User: The target is dihydrolipoamide acyltransferase from Desulfobacterales.

Target sequence: MKKIDLSGLKIGMENTLRIIVSKENSAEAVGYIGMPVLGTPHLVGVMETTCIFVHEFLPENYLTVGVANSMKHLSASPIGATIVSKSRLTAIEGRKLTYHIEVHDSVEKVAEGTHTRFIVDSRDFFENLERKKHKLGLT

Starting binder: SLPVALEVTIRSPAPEPFDVAPVRRRIRRVRRLLARGDTRPRPSDIYLYAILRAARAQARGLGAYVEGYEVSASKDGEDQLLRIPAVLRPR

Computed backbone of the complex, before any changes:
């Protein structure tokens, strides 16, 4: 099996991402009118985005792709609040990366979860995607 | 002072400090892509593209624009930190 140089990654690496809750990432943006709080779909997206920082430590032309998410949305954050998403790389198993994520606003924990990504060669990934597009009749 | 609307902090338990010069060069490259609406960053720039794009969207929502990014490297105990705060200016 081909080995990837993962010497740039270390278990315990963290990334923190601060964002502000707005109409654009609210529950109202996905159709829940009258609910001016951070939308769960966007929160999941932020949690995943916070995990992508590992690309900074991979060899050229490697990506990661999301494979699994598990999260609980524990409290609401109103429009105007700042939320802080923190991911920690907790395991490296071959090409599989596992993370723990916690999200807080200035008052309390907003979310907690785990995330799994796989390291892929970008060229192989896009070649496989083109093959699937052909099978689907999209090319 | 106004809080930074979006800030990224990467923490690594490594002995070597982050080299900020390449990060600054990559930020300039990504900013050019964003300014022209180009959605095809290099694989190595995907995270920077995502966070810089998010910062621009946040600024627009606040009636502001992104003046720049203040990239810094520092040490916290045995960990190395890379910070990339977006600097916003009101319109």
């Amino acid at each position: 099996m081909k080995k990837i140089d993962l010497s740039g990654l270390k278990i315990g690496m963290e990334n923190t991402l601060r964002i502000i809750v707005s109409k654009e990432n609210s529950a109202e943006a996905v159709g829940y009118i009258g609910m001016p709080v951070l939308g769960t779909p966007h929160l999941v997206g932020v949690m995943e985005t916070t995990c992508i920082f590992v690309h900074e430590f991979l060899p050229e032309n490697y990506l990661t792709v999301g494979v699994a998410n598990s999260m609980k949305h524990l409290s609401a954050s109103p429009i105007g609040a700042t939320i802080v998403s923190k991911s920690r790389l907790t395991a490296i198993e071959g090409r599989k990366l596992t993370y723990h994520i916690e999200v807080h606003d200035s008052v309390e924990k907003v979310a907690e979860g785990t995330h799994t990504r796989f390291i892929v060669d970008s060229r192989d990934f896009f070649e496989n995607l083109e093959r699937k597009k052909h099978k689907l009749g999209l090319t | 002072s106004l809080p930074v609307a979006l800030e990224v902090t990467i923490r690594s338990p490594a002995p070597e400090p982050f080299d900020v010069a390449p990060v600054r060069r990559r930020i300039r490259r990504v900013r050019r892509l964003l300014a022209r609406g180009d959605t095809r960053p290099r694989p190595s720039d995907i995270y920077l593209y995502a966070i810089l794009r998010a910062a621009r969207a946040q600024a627009r929502g606040l009636g502001a624009y992104v003046e720049g990014y203040e990239v810094s490297a520092s040490k916290d105990g045995e960990d190395q930190l890379l910070r990339i705060p977006a600097v916003l200016r009101p319109r």

All structures and binding outcomes here are predicted rather than measured.

What does Ala14→Asn do in the binder?

Model: Ala14 sits in a loop, with no stable target contact. The variant scores above the starting design and becomes the baseline. Asn14 hydrogen-bonds to the backbone of target Gly8 and rests against target Lys10, so its longer, polar side chain probably anchors the loop.

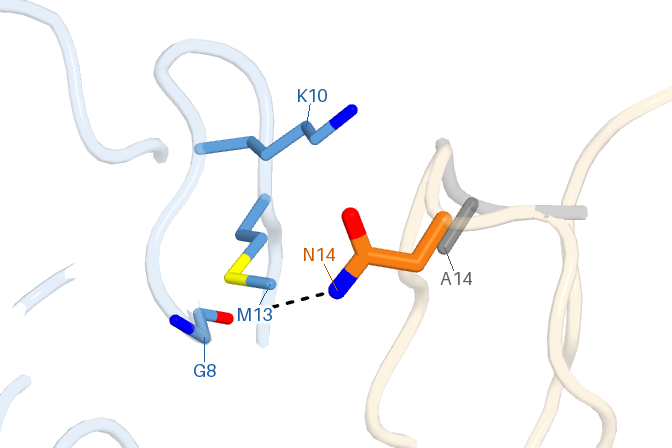
Ala14→Asn, with the old side chain gray, the new one orange, and target Gly8, Lys10 and Met13 blue. Throughout, dashed lines are the polar contacts of just the one model drawn; the description keeps to bonds found in a majority of the models.

User: What about Thr9→Leu?

Model: Thr9, in the first strand, pairs backbone to backbone with target Thr16. Predicted affinity is essentially unchanged, so threonine stays. Leucine keeps that hydrogen bonding, which likely depends little on the side chain.

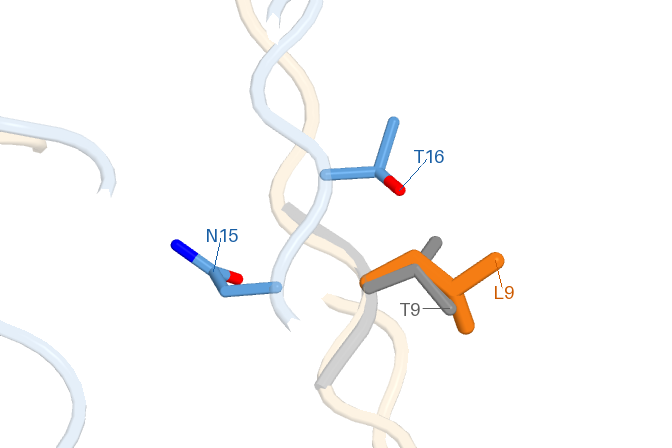
Thr9→Leu beside target Asn15 and Thr16.

User: And Ser12→Thr?

Model: Ser12, further along that strand, touches target Met13. This variant underperforms the baseline in silico and is dropped. Threonine still touches Met13, so the contacts leave the decline unexplained.

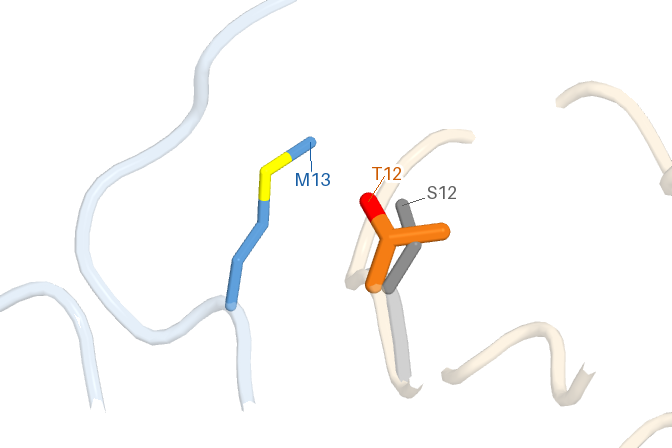
Ser12→Thr with target Met13.

User: How does Leu62→Val fare?

Model: Leu62, in the second helix, only grazes target Ile20. Valine is inferior by the score, and leucine stays. Val62 has no lasting target contact, perhaps because it is too short to reach.

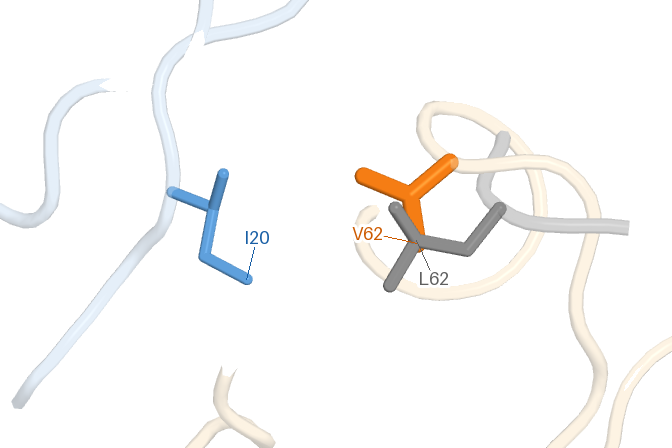
Leu62→Val with target Ile20.

User: What happens with Ile10→Tyr + Arg11→Asn?

Model: In the first strand, Ile10 nestles against target Phe53 and Phe57, while Arg11 lies along target Glu14, forming a salt bridge and pairing with its backbone. The variant scores far below the baseline and is discarded. It cannot be placed reliably on the target, so its contacts are unknown. Crowding by tyrosine and loss of the positive charge are both plausible causes.

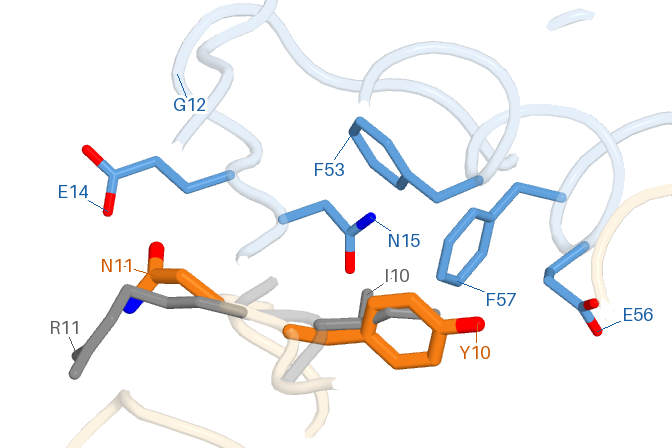
Ile10→Tyr + Arg11→Asn with target Glu14, Phe53 and Phe57.

User: And Pro13→Ala?

Model: This loop proline leans on target Lys10 and Met13. Predicted affinity is lower with alanine, so the baseline stands. Ala13 merely brushes Met13, although binder Pro43 gains contact with target Ser122. The proline ring probably supplies both contact surface and loop rigidity.

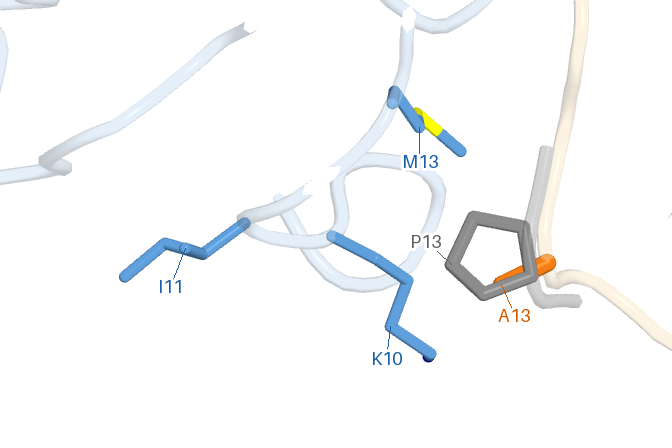
Pro13→Ala near target Lys10, Ile11 and Met13.

User: What does Tyr47→Phe do?

Model: Tyr47, in the second helix, hydrogen-bonds to target Asn15 and sits against it and target Thr49, Ile52 and Phe53. The variant outperforms the baseline in silico and replaces it. Phe47 meets target Ile52, Phe53 and Glu56, while binder Leu6, Pro43 and Leu62 gain contacts with target Ile19, Ser122 and Ile20, respectively. Without the hydroxyl, the ring may settle more comfortably on this largely nonpolar patch.

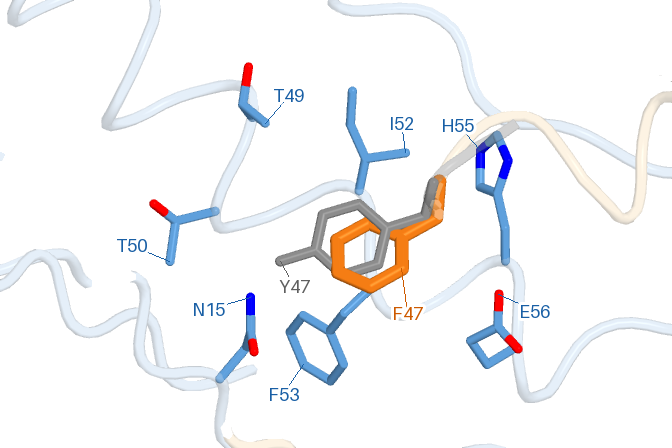
Tyr47→Phe among target Asn15, Thr49, Ile52, Phe53 and Glu56.

User: How about Val8→Thr?

Model: Val8, in the first strand, lightly skims target Asn15, Thr16 and Leu17. Predicted affinity is higher, and Thr8 joins the baseline. It hydrogen-bonds to Asn15 and the backbone of Thr16, suggesting that a hydroxyl suits this polar spot better than a methyl. Binder Thr9 and Phe47 also gain contact with Asn15 as binder Ile10 loses it, and binder Ile51 reaches Leu17.

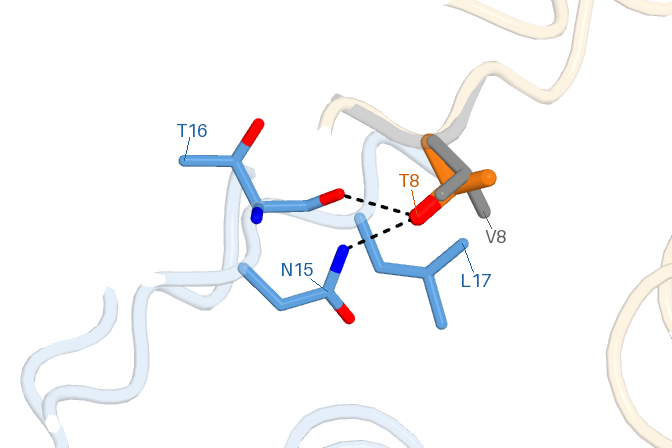
Val8→Thr beside target Asn15, Thr16 and Leu17.

User: And Phe18→Tyr + Phe47→His?

Model: Phe18, in a loop, touches target Phe57, and Phe47 now contacts target Asn15, Ile52, Phe53 and Glu56. The pair is far inferior by the score and is not kept. Tyr18 still meets Phe57, while His47 loses Asn15 but adds a hydrogen bond to Glu56. Binder Asn14 and Ile51 lose target Gly8 and Leu17, respectively. Added polarity beside hydrophobic residues may be costly, though neither substitution can be blamed alone.

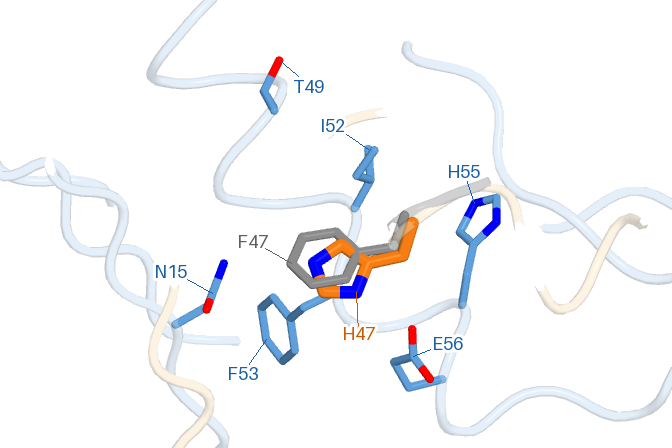
Phe47→His with target Asn15, Ile52, Phe53 and Glu56.

User: What does Pro13→Ala do on the current baseline?

Model: Pro13 still rests against target Lys10 and Met13. Alanine again scores below the baseline, so proline remains. Ala13 makes a backbone hydrogen bond to Lys10 but gives up the ring's packing, and binder Asn14 loses its bond to target Gly8. This fits the idea that proline positions the loop.

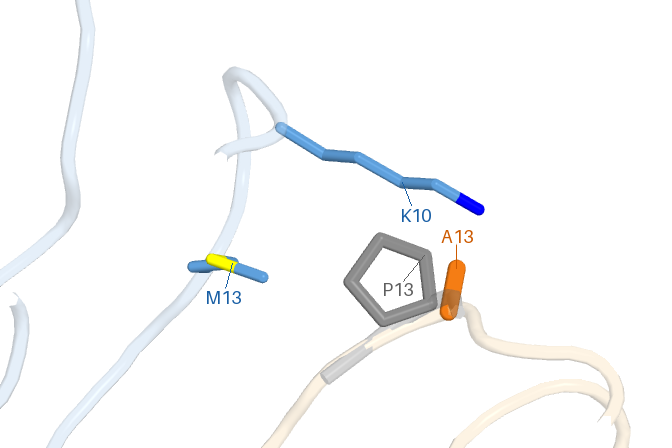
Pro13→Ala beside target Lys10 and Met13.

User: And Ile10→Tyr by itself?

Model: Here Ile10 contacts target Phe53, Glu56 and Phe57. Predicted affinity is much lower, and isoleucine is retained. Tyr10 trades Phe57 for target Asn15, while binder Thr9, Ser12 and Asn14 all lose contacts. The large, polar-tipped ring probably disturbs the strand's fit, and could by itself account for the earlier paired result.

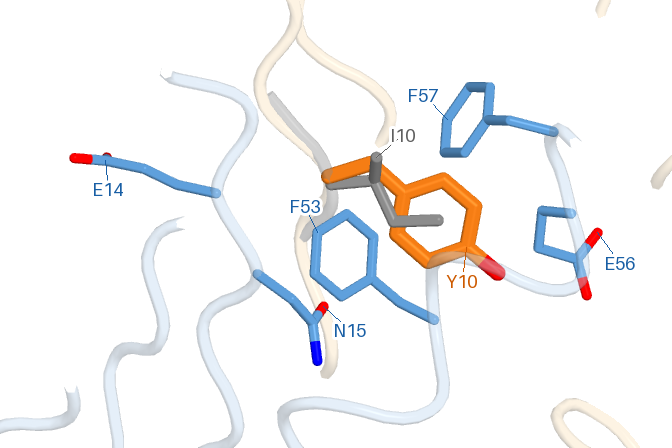
Ile10→Tyr among target Asn15, Phe53, Glu56 and Phe57.

User: What about Leu88→Met?

Model: Leu88 lies in the third strand and makes no persistent target contact. The variant is superior by the score and becomes the baseline. Met88 makes none either, and binder Thr9 and Phe47 lose their contacts with target Asn15, so the interface does not explain the gain.

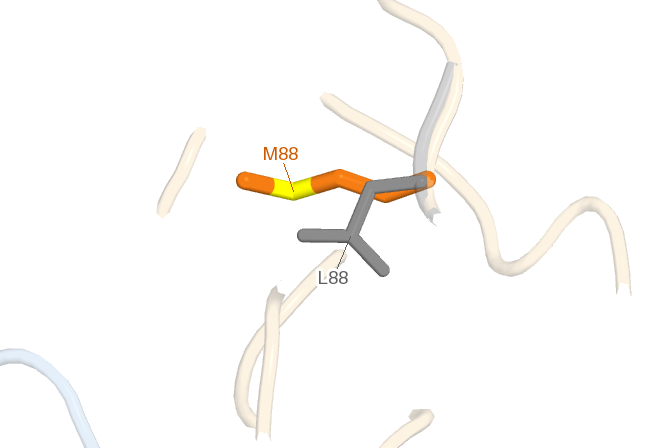
Leu88→Met, with no target residue close enough to draw.

User: How does Gly61→Ala fare?

Model: Gly61, in the second helix, has only glancing contact with target Ser22 and Glu24. The variant scores about level with the baseline, and glycine stays. The added methyl rests on Glu24, apparently contributing little.

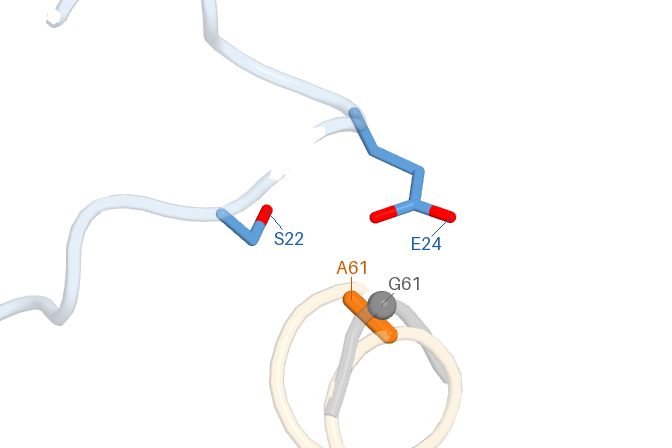
Gly61→Ala near target Ser22 and Glu24.

User: And Gln58→Asn?

Model: Gln58, in the same helix, touches target Ile19 and hydrogen-bonds to target Asn25 and the backbone of target Ile20. The two designs roughly tie in silico, so glutamine remains. The shorter amide keeps Ile19 and Ile20 but misses Asn25, suggesting that bond is dispensable.

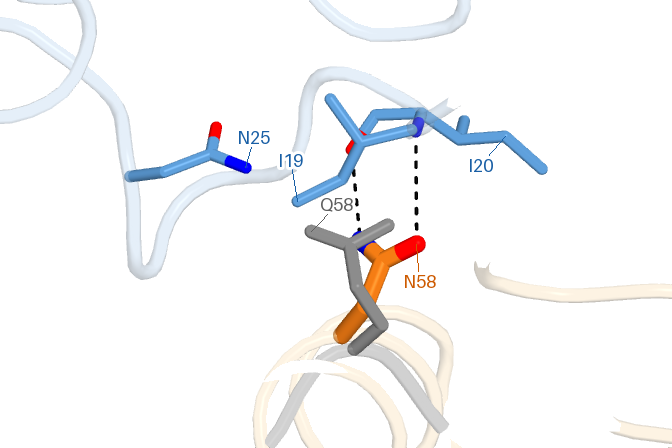
Gln58→Asn with target Ile19, Ile20 and Asn25.

User: What happens with Arg11→Lys + Ile46→Val?

Model: Arg11 lies against target Glu14 and pairs with its backbone, while Ile46, in the second helix, contacts target His55 and Leu63. This variant underperforms in silico and is set aside. Lys11 keeps only the backbone pairing, and Val46 only His55. Binder Pro13 and Asn14 also lose their hold on target Lys10, and Asn14 its bond to target Gly8. Reduced packing and a shifted loop may be responsible, but the substitutions are not separated here.

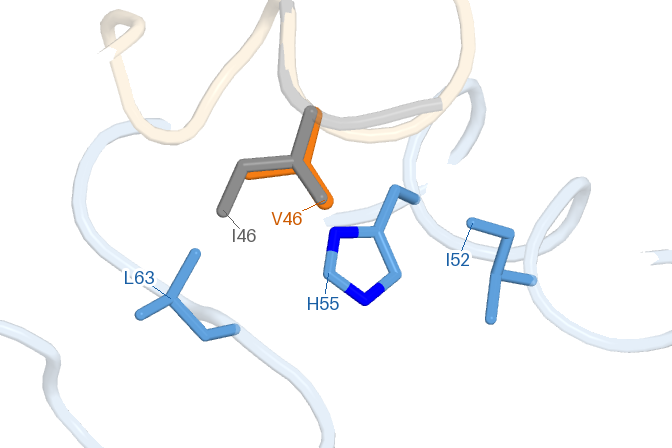
Ile46→Val with target Ile52, His55 and Leu63.

User: And Gln80→Asn + Pro85→Ala?

Model: Both sit in the third strand without consistent target contact. Together they score above the baseline and are carried forward. Neither new residue engages the target, so the contacts offer no explanation. Replacing proline might regularize the strand, but either substitution could be responsible.

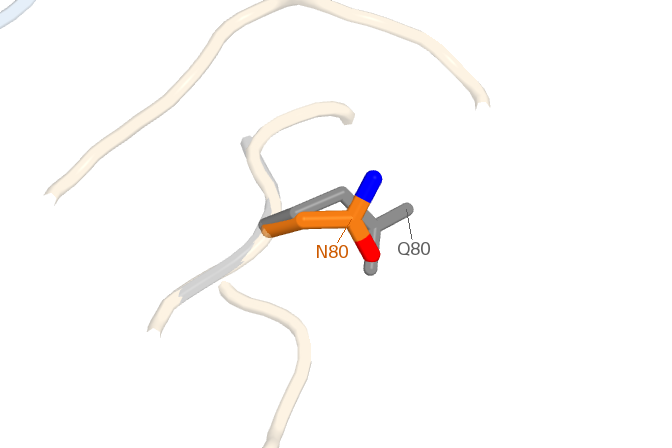
Gln80→Asn, with no target residue near enough to show.

User: What does Ile46→Asn do?

Model: Ile46 still sits against target His55 and Leu63. Predicted affinity is about the same, and the baseline holds. Asn46 keeps only His55, while binder Pro43 gains contact with target Ser122. The Leu63 contact therefore seems expendable, which hints that Lys11 mattered in the earlier pair.

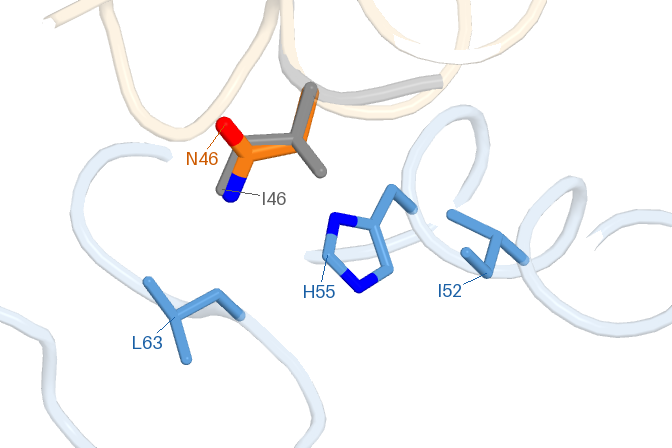
Ile46→Asn beside target Ile52, His55 and Leu63.

User: How about Gly61→Arg?

Model: Gly61 just brushes target Ser22 and Glu24. Arginine is inferior by the score and is not adopted. It lies against target Glu24 and Asn25, while binder Gln58 loses its contact with target Ile19 and its bond to Asn25. Since alanine is tolerated, arginine's bulk may be displacing Gln58.

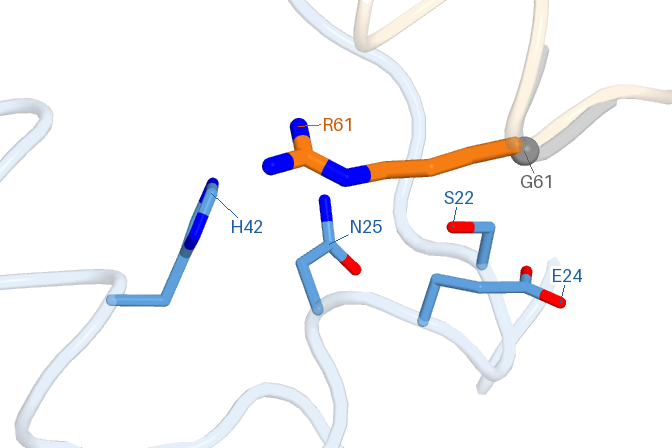
Gly61→Arg near target Ser22, Glu24, Asn25 and His42.

User: Which design is best overall?

Model: The one combining Val8→Thr + Ala14→Asn + Tyr47→Phe + Gln80→Asn + Pro85→Ala + Leu88→Met. It scores far above the starting design, with a confidently predicted interface.

Its sequence: SLPVALETTIRSPNPEPFDVAPVRRRIRRVRRLLARGDTRPRPSDIFLYAILRAARAQARGLGAYVEGYEVSASKDGEDNLLRIAAVMRPR

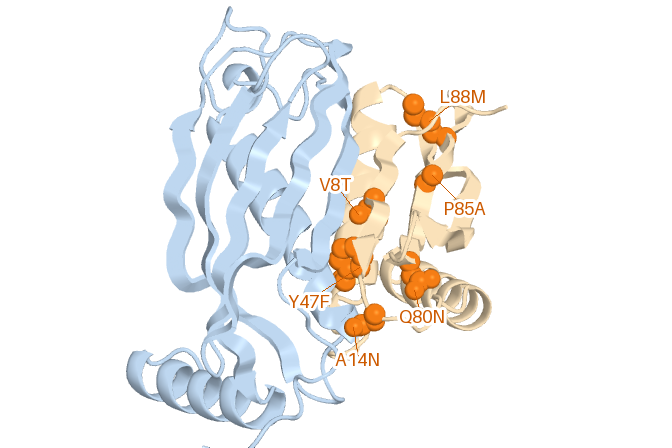
The final complex, with the target pale blue, the binder pale orange and side chains that differ from the start as orange spheres.

User: What does this target want from a binder?

Model: The predictions favor a binder strand whose residues 7, 9 and 11 pair with the backbone of target Arg18, Thr16 and Glu14, with salt bridges from binder Glu7 and Arg11. Along that strand and its loop, they prefer a small hydrogen-bonding threonine at 8, serine at 12, proline at 13, and asparagine at 14 to reach target Gly8 and Lys10.

The target's hydrophobic patch of Ile52, Phe53 and Phe57 is best served in these models by nonpolar side chains: isoleucine at binder position 10 and phenylalanine at 47, alongside Phe18. Near target Ile19 and Ile20, either amide suits binder position 58, and leucine is preferred to valine at 62.

Binder positions 9 and 46 tolerate some change, and the third strand can affect predicted affinity without steady target contact. The predictions most strongly disfavor tyrosine at 10 and the combination of Tyr18 with His47, followed by threonine at 12, alanine at 13, arginine at 61, and Lys11 together with Val46.